Side-chain swaps in a minibinder against a winged helix DNA-binding protein

The starting design was a helical minibinder of 71 residues, set against a winged helix DNA-binding protein from the Terrabacteria group. Every structure and binding outcome here was computed, and none was measured.

Target: MTQNQKDRRMLGAMLRIPFQAIVARINEGLRTRGFTDLRPAHFVIFQHIHPEGSHLTELAEQAQITKQSAGALVDHLMACGYIERLPDPNDGRAKIVRLTERGRELEKAAREILSQVEQEWAEQLGDERLTQLKQTLKDLIALIEEGAKS

Starting design: SDEILDELVRLAIEAYENGDEEAVLEYFRQIKEYAKENGISDDYIMLALDFHNIGMPEVAIEMLEEYEESQ

Co-folded model of the target and the binder:
């Protein structure tokens, strides 16, 4: 494969491939650490749950999936003991979801795995280059989010 | 139970396994249209459509596989 052939990938694929690699590494690492009742889909929504609680509609919006799909993922996470549903203290009929102690263990494990992936990439690319990539992605995210407000 | 839906799901999984990206796109389009026309609300089908729509085809295929196992 020539360098020119490698450079023909569109930006979307260039973002997606590293993202898919991260998802696969987290999923495998969680399974190895005894979290064997999860699929990548469950972690996609789990990562958005605030320690203090989240509403299902917020989670669906953040994951960019339907409320039905978010509900199904949340139901599984609850059945596995990673999250719990509580009455919203500010709206007596609404519910929030938040992490259990087991869910906090899951979150910690996932953060450790991600740190390992980033360290490996930093060793290959250089610390400065990885830091610059992350900063550029943050700037791009901010630009996209500001445009959506318009 | 739903022979048409089951066949579309099987074809999408097979296309993915074969690396046929164009066929995967087409079968997901057909699953989406079939589900809408027939009022399908199966959680795995909806999850598969959602994850495909946001550009996560590997996760979408896993949800189709869960659908097959749930049959």
């Amino acid at each position: 494969m020539t360098q020119n052939q490698k450079d023909r990938r569109m930006l979307g694929a260039m973002l997606r491939i590293p993202f898919q690699a991260i998802v696969a590494r987290i999923n495998e690492g969680l399974r190895t650490r005894g979290f064997t009742d999860l699929r990548p889909a469950h972690f996609v929504i789990f990562q958005h749950i605030h320690p203090e609680g989240s509403h299902l509609t917020e989670l669906a919006e953040q994951a960019q999936i339907t409320k039905q799909s978010a509900g199904a993922l949340v139901d599984h996470l609850m059945a596995c003991g990673y999250i719990e549903r509580l009455p919203d203290p500010n709206d007596g009929r609404a519910k929030i979801v938040r992490l259990t102690e087991r869910g906090r263990e899951l979150e910690k494990a996932a953060r450790e795995i991600l740190s390992q992936v980033e360290q490996e990439w930093a060793e290959q690319l250089g610390d400065e280059r990885l830091t610059q990539l992350k900063q550029t992605l943050k700037d791009l995210i901010a630009l996209i989010e500001e445009g959506a407000k318009s | 139970s739903d022979e048409i839906l089951d066949e579309l799901v099987r074809l999408a999984i097979e296309a993915y396994e074969n690396g046929d990206e164009e066929a995967v796109l087409e079968y997901f389009r057909q699953i989406k249209e079939y589900a809408k026309e027939n009022g399908i609300s199966d959680d795995y089908i909806m999850l598969a459509l959602d994850f495909h729509n946001i550009g996560m085809p590997e996760v979408a295929i896993e949800m189709l596989e869960e659908y097959e196992e749930s049959q």

The binder sat on the target through helices 3 and 4 and the adjoining loops. On helix 3, D50 lay against target I65 and T66, hydrogen bonding to the T66 backbone and to the T66 and S69 side chains. Beside it, binder L47 touched target S69 and L73, while F51 covered target A41, V44 and L73. From the following loop, M56 reached target F19 and V44. Along helix 4, E58 hydrogen bonded to target Q20, E62 rested on target P40, V59 and M63 met target A41, and E66 formed a salt bridge with target R39. All swaps below were in the binder.

1. D50L/E66N ranked far worse than the starting design. No reliable binding pose emerged, so the explanation is an inference from the old contacts. Leucine is close to aspartate in size, but its side chain cannot hydrogen bond to target T66 or S69, and asparagine lacks the charge that paired with target R39. Either loss could have mattered.

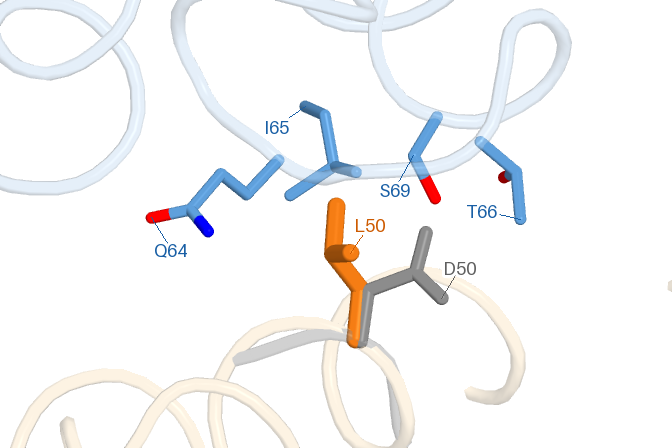
D50L overlaid on the earlier pose near target Q64, I65, T66 and S69, with the old side chain gray, the new one orange and target residues blue. Each close-up shows one of several predicted models, with close polar atoms joined by dashes; a bond that most other predictions lack is treated as absent in the text.

2. With D50Y/E58D/E62K, the design ranked far worse and could not be placed confidently on the target. Tyrosine was probably too bulky for the polar site at target T66. The other swaps shortened the side chain that reached target Q20 and put a positive charge near target R39, so the causes could not be separated.

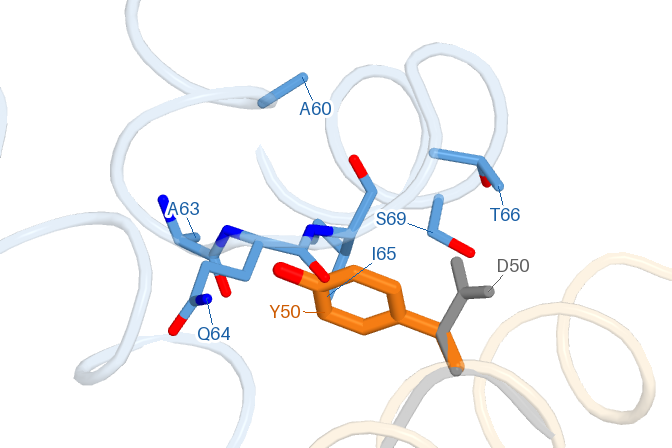
D50Y overlaid on the earlier pose, with target residues including Q64, I65, T66 and S69.

3. D50Q/M56Q also ranked far worse, leaving the binding mode unresolved. Glutamine can hydrogen bond, but it is neutral and longer than aspartate, and may have missed the geometry needed at target T66 and S69. The second swap made the contact with target F19 and V44 more polar, and its share of the loss was unclear.

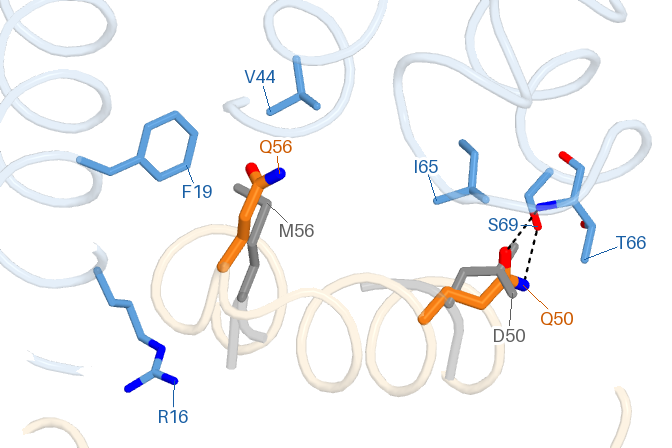
D50Q and M56Q with target R16, F19, V44, I65, T66 and S69.

4. D42N left the ranking about where it was, and the starting design remained the running best. The loop aspartate had only grazed target Q68, and asparagine made no lasting contact. The charge at this peripheral position seemed to matter little.

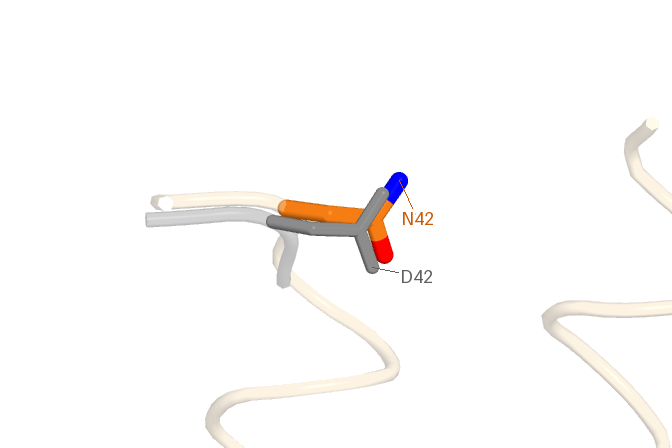
D42N, with no target residue close enough to draw.

5. E62D ranked better and became the running best. Glutamate had rested on target P40, whereas the shorter aspartate formed a salt bridge with target R39. Binder M63 also gained contact with that arginine, and F51 with target I65. Since the charge was unchanged, the gain probably came from placement: removing a methylene group can bring a carboxylate into better register with its partner.

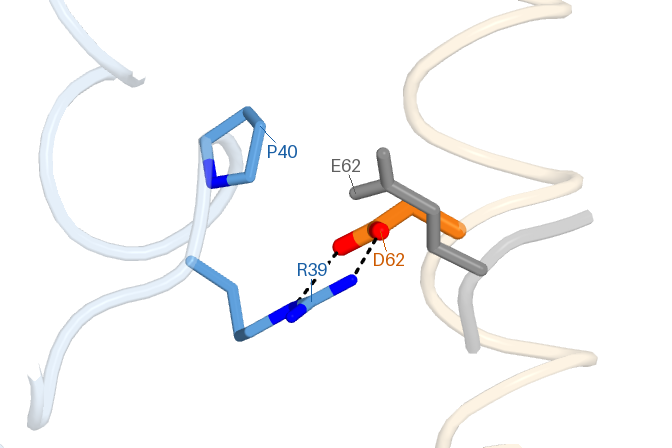
E62D beside target R39 and P40.

6. L47I/M56Q ranked better, and both swaps were carried forward. Isoleucine kept leucine's contacts with target S69 and L73, glutamine kept methionine's with target F19, and binder D62 added packing against target R39. These similar contacts do not readily explain the gain, and neither swap can take the credit alone. Glutamine was evidently acceptable at 56, however, which pointed to D50Q as the likelier problem in trial 3.

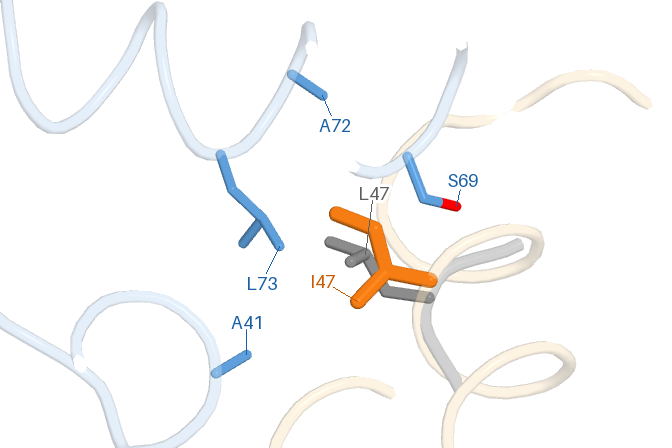
L47I among target A41, S69, A72 and L73.

7. The I47A/E66L variant ranked far worse than the running best and had no dependable pose. Alanine removed most of the side chain that had met target S69 and L73, while leucine could not form the salt bridge with target R39. Weakening both interface helices together may have been too much.

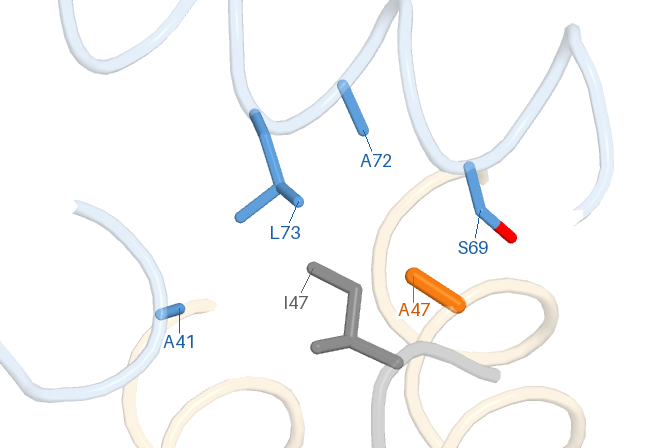
I47A with target A41, S69, A72 and L73.

8. M46N/Q56M ranked about the same and was not kept. Binder M46 had only brushed target Q68 and S69, while N46 made a backbone hydrogen bond with S69. Binder S41 gained a hydrogen bond to target Q68, and D62 lost its packing against target R39. Methionine at 56 touched target F19 as glutamine had, suggesting that either flexible side chain could cover that ring.

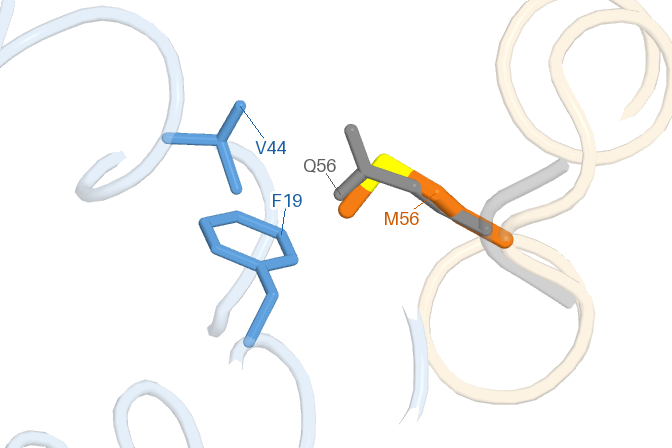
Q56M beside target F19 and V44.

9. After E58N, the ranking was essentially unchanged, so glutamate stayed. Asparagine packed against target Q20 and hydrogen bonded to it, where glutamate had made only glancing contact. A surface hydrogen bond often just replaces one to water, which may be why the closer contact brought no gain.

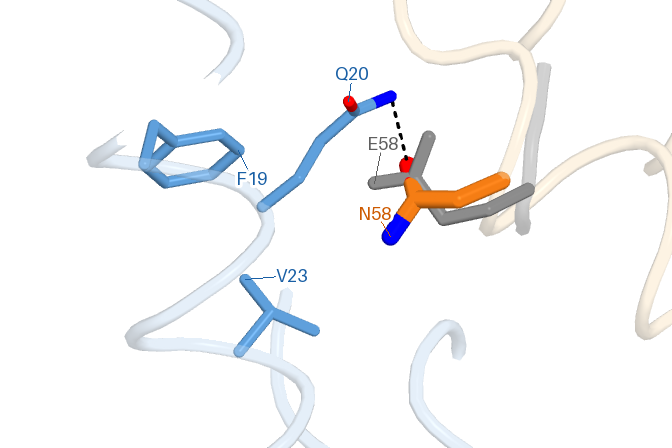
E58N near target F19, Q20 and V23.

10. I47R/F51L/Q56I ranked far worse, and no trustworthy complex was predicted. Arginine brought a long, charged side chain to a position facing hydrophobic target L73. Leucine offered less surface than the ring that had spanned target A41, V44, I65 and L73. Either could have disrupted the nonpolar center of the interface, while the effect of isoleucine near target F19 could not be judged.

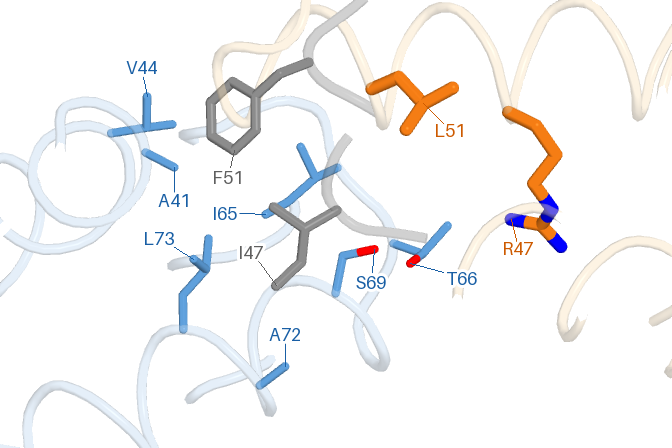
F51L and I47R with target residues including A41, V44, I65, S69 and L73.

11. I47Q/D50L/Q56I likewise ranked far worse, without a settled pose. It placed a polar amide where isoleucine had met target L73, and a hydrocarbon where aspartate had hydrogen bonded to target T66 and S69. Both looked like chemical mismatches, although neither was separated from the other or from the swap at 56.

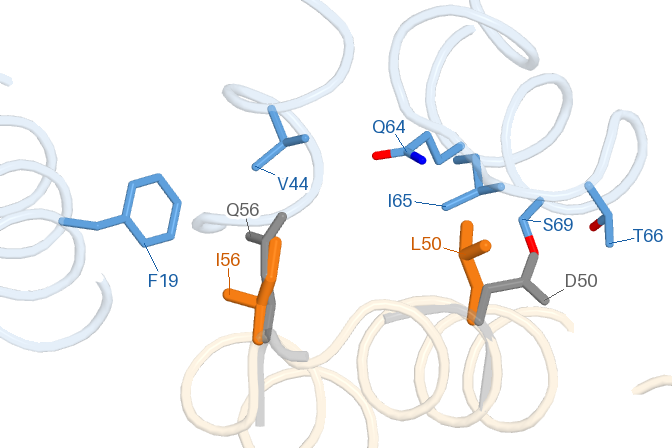
D50L and Q56I overlaid on the earlier pose, with target F19, V44, Q64, I65, T66 and S69.

12. M46D/D62E/E66L ranked worse. Binder L66 still touched target R39 but could not pair with its charge, and M63 lost contact with it. Binder E62 kept a salt bridge to that arginine, binder E69 formed a new one, and D46 hydrogen bonded to target Q68. These did not make up the difference, suggesting that the arrangement around target R39 mattered beyond simply having acids nearby.

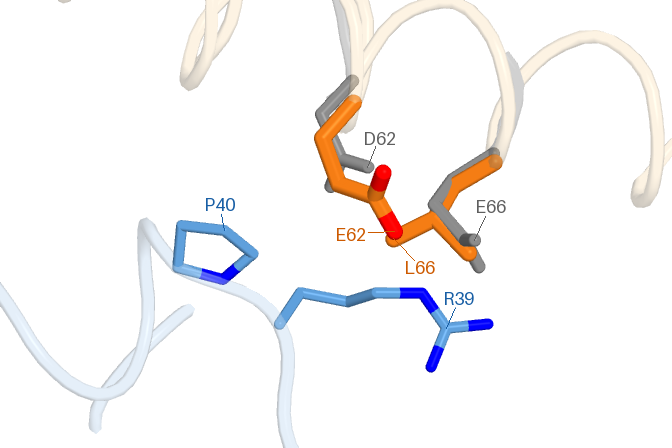
D62E and E66L beside target R39 and P40.

13. With M46N/D50M/F51W, the design ranked far worse and its placement was uncertain. Methionine could not reproduce aspartate's hydrogen bonds to target T66 and S69, and tryptophan may have crowded the patch around target V44. M46N had been tolerated in trial 8, making it the least likely cause.

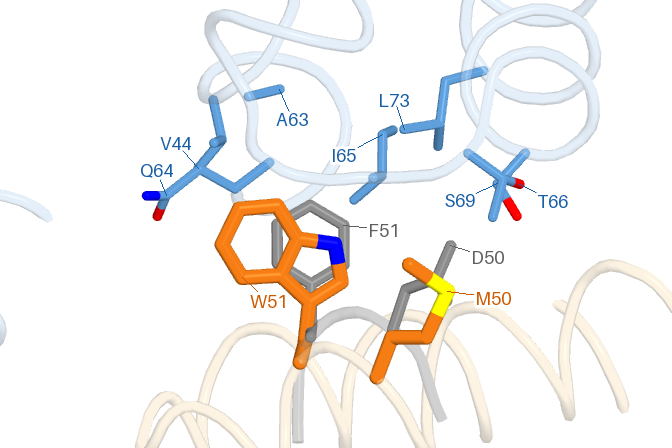
D50M and F51W with target residues including V44, I65, T66, S69 and L73.

14. Q56I/E58S came out about level with the running best and was not adopted. Isoleucine kept the contact with target F19 and reached target Q20, which also gained hydrogen bonds with binder S58 and packing from binder P57. Meanwhile, binder F51 lost touch with target L73. The changes may have offset one another, and the tolerance of Q56I suggested that other swaps drove the losses in trials 10 and 11.

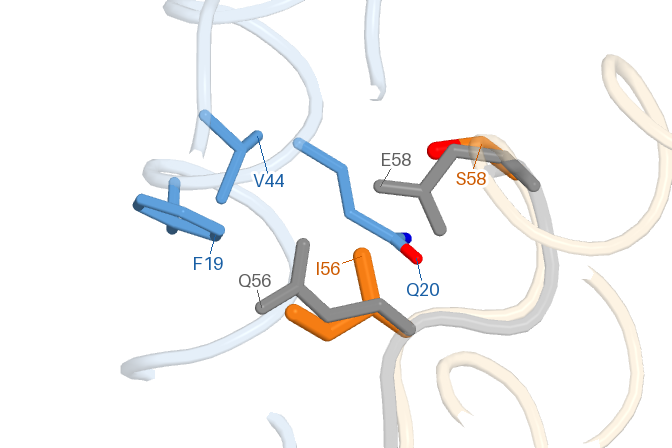
Q56I and E58S near target F19, Q20 and V44.

15. M46N/E58Y/V59I ranked better, and all three swaps entered the running best. Tyrosine lay across target Q20, A24 and P40, where glutamate had hardly reached Q20. Binder I59 kept valine's contact with target A41 but not P40, and N46 remained peripheral. Binder S41 gained a hydrogen bond to target Q68, while F51 lost contact with target L73. Added nonpolar bulk on helix 4 may have helped, but no swap was isolated.

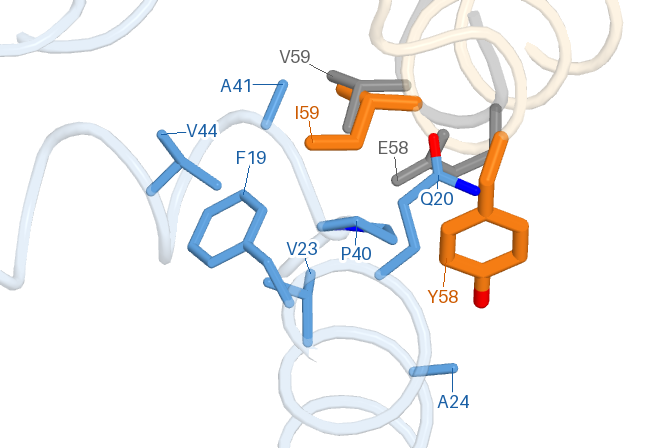
E58Y and V59I with target residues including Q20, A24, P40 and A41.

16. D50S/M63Y ranked far worse, although a pose was retained. Serine still hydrogen bonded to the side chains of target T66 and S69, but lost the backbone hydrogen bond and packing at T66. Tyrosine kept methionine's contacts with target R39 and A41 and added a hydrogen bond to target H42. Elsewhere, binder D62 left target P40, while N46 and F51 gained contacts with target S69 and L73, respectively. Losing aspartate's hold on the backbone would fit the other results at 50, though the bulkier Y63 may have contributed.

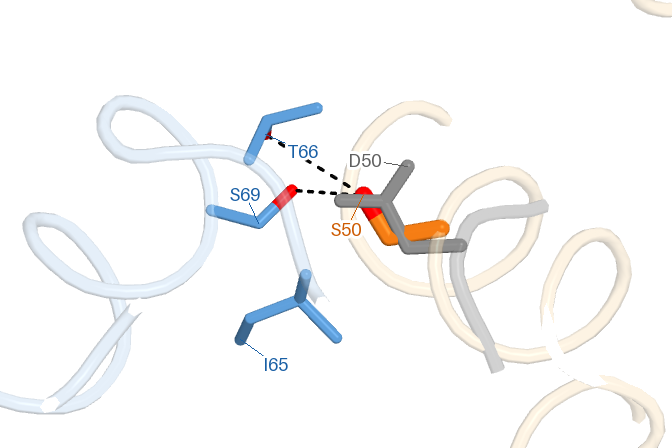
D50S beside target I65, T66 and S69.

17. Y58E made little difference to the ranking, and tyrosine was retained. Glutamate gave up target A24 and P40, still touched Q20, and formed a salt bridge with target R16. Charge pairing may have compensated for the lost packing. This reversal also cautioned against crediting the gain in trial 15 to tyrosine alone.

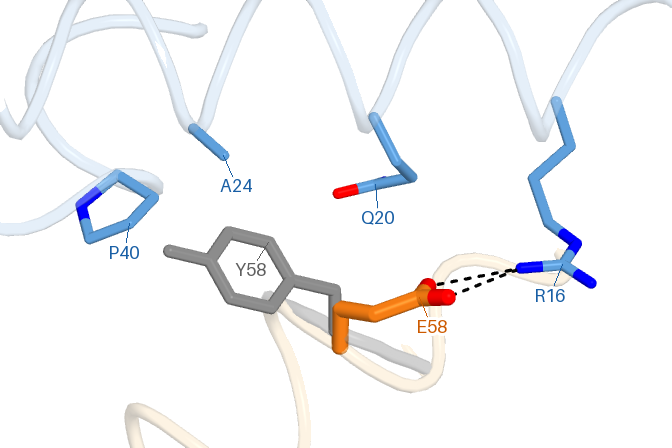
Y58E with target R16, Q20, A24 and P40.

18. I47W/Y58L/E66P ranked far worse, with no convincing bound arrangement. Tryptophan was probably too large for the space by target S69 and L73. Proline removed the charge facing target R39 and may have distorted helix 4. Leucine replaced the ring lying on target Q20, A24 and P40, but earlier tolerance at 58 made that a weaker suspect.

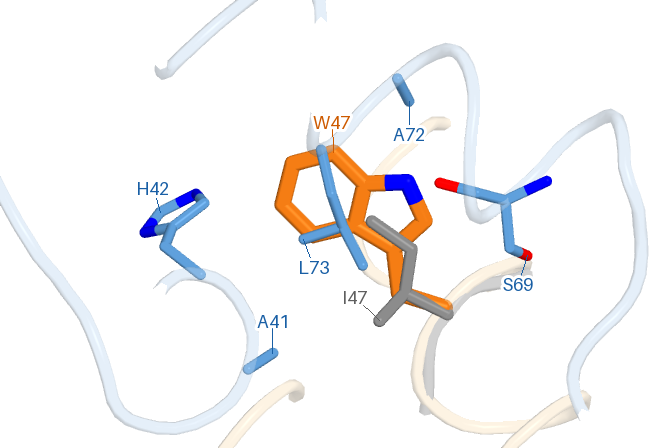
I47W overlaid on the earlier pose near target A41, H42, S69, A72 and L73.

The best design overall came from trial 15 and carried M46N/L47I/M56Q/E58Y/V59I/E62D. It ranked far better than the start, and its interface was predicted with confidence.

Final design: SDEILDELVRLAIEAYENGDEEAVLEYFRQIKEYAKENGISDDYINIALDFHNIGQPYIAIDMLEEYEESQ

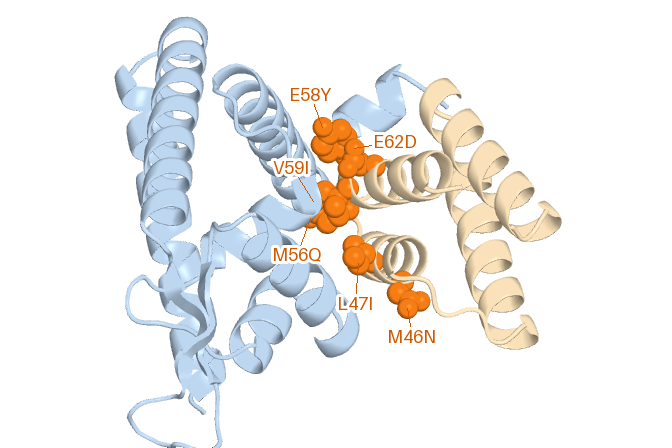
The final complex, with the target pale blue, the binder pale orange and side chains that differ from the start as orange spheres.

Against this target, the predictions most consistently favor aspartate at binder position 50, where a short carboxylate can engage the target T66 backbone along with the T66 and S69 hydroxyls. Every variant that replaced it ranked far worse, although each also carried other swaps. Beside it, they favor a medium-sized hydrophobic residue at 47, such as isoleucine against target L73, and phenylalanine at 51 over target A41, V44 and I65. Variants with tiny, polar, charged or very large residues at 47, or leucine or tryptophan at 51, fared badly, again always in combination.

On helix 4, the predictions favor acids facing target R39, with aspartate at 62 and glutamate at 66. E62D was the only swap to improve the ranking on its own. The best design also kept nonpolar residues at 59 and 63 against target A41. Binder positions 42, 46, 56 and 58 appear more forgiving, and extra hydrogen bonds there did not reliably improve predicted binding. The changes to avoid are replacing D50, greatly altering the size or polarity of its hydrophobic neighbors, and removing the negative charges that face target R39.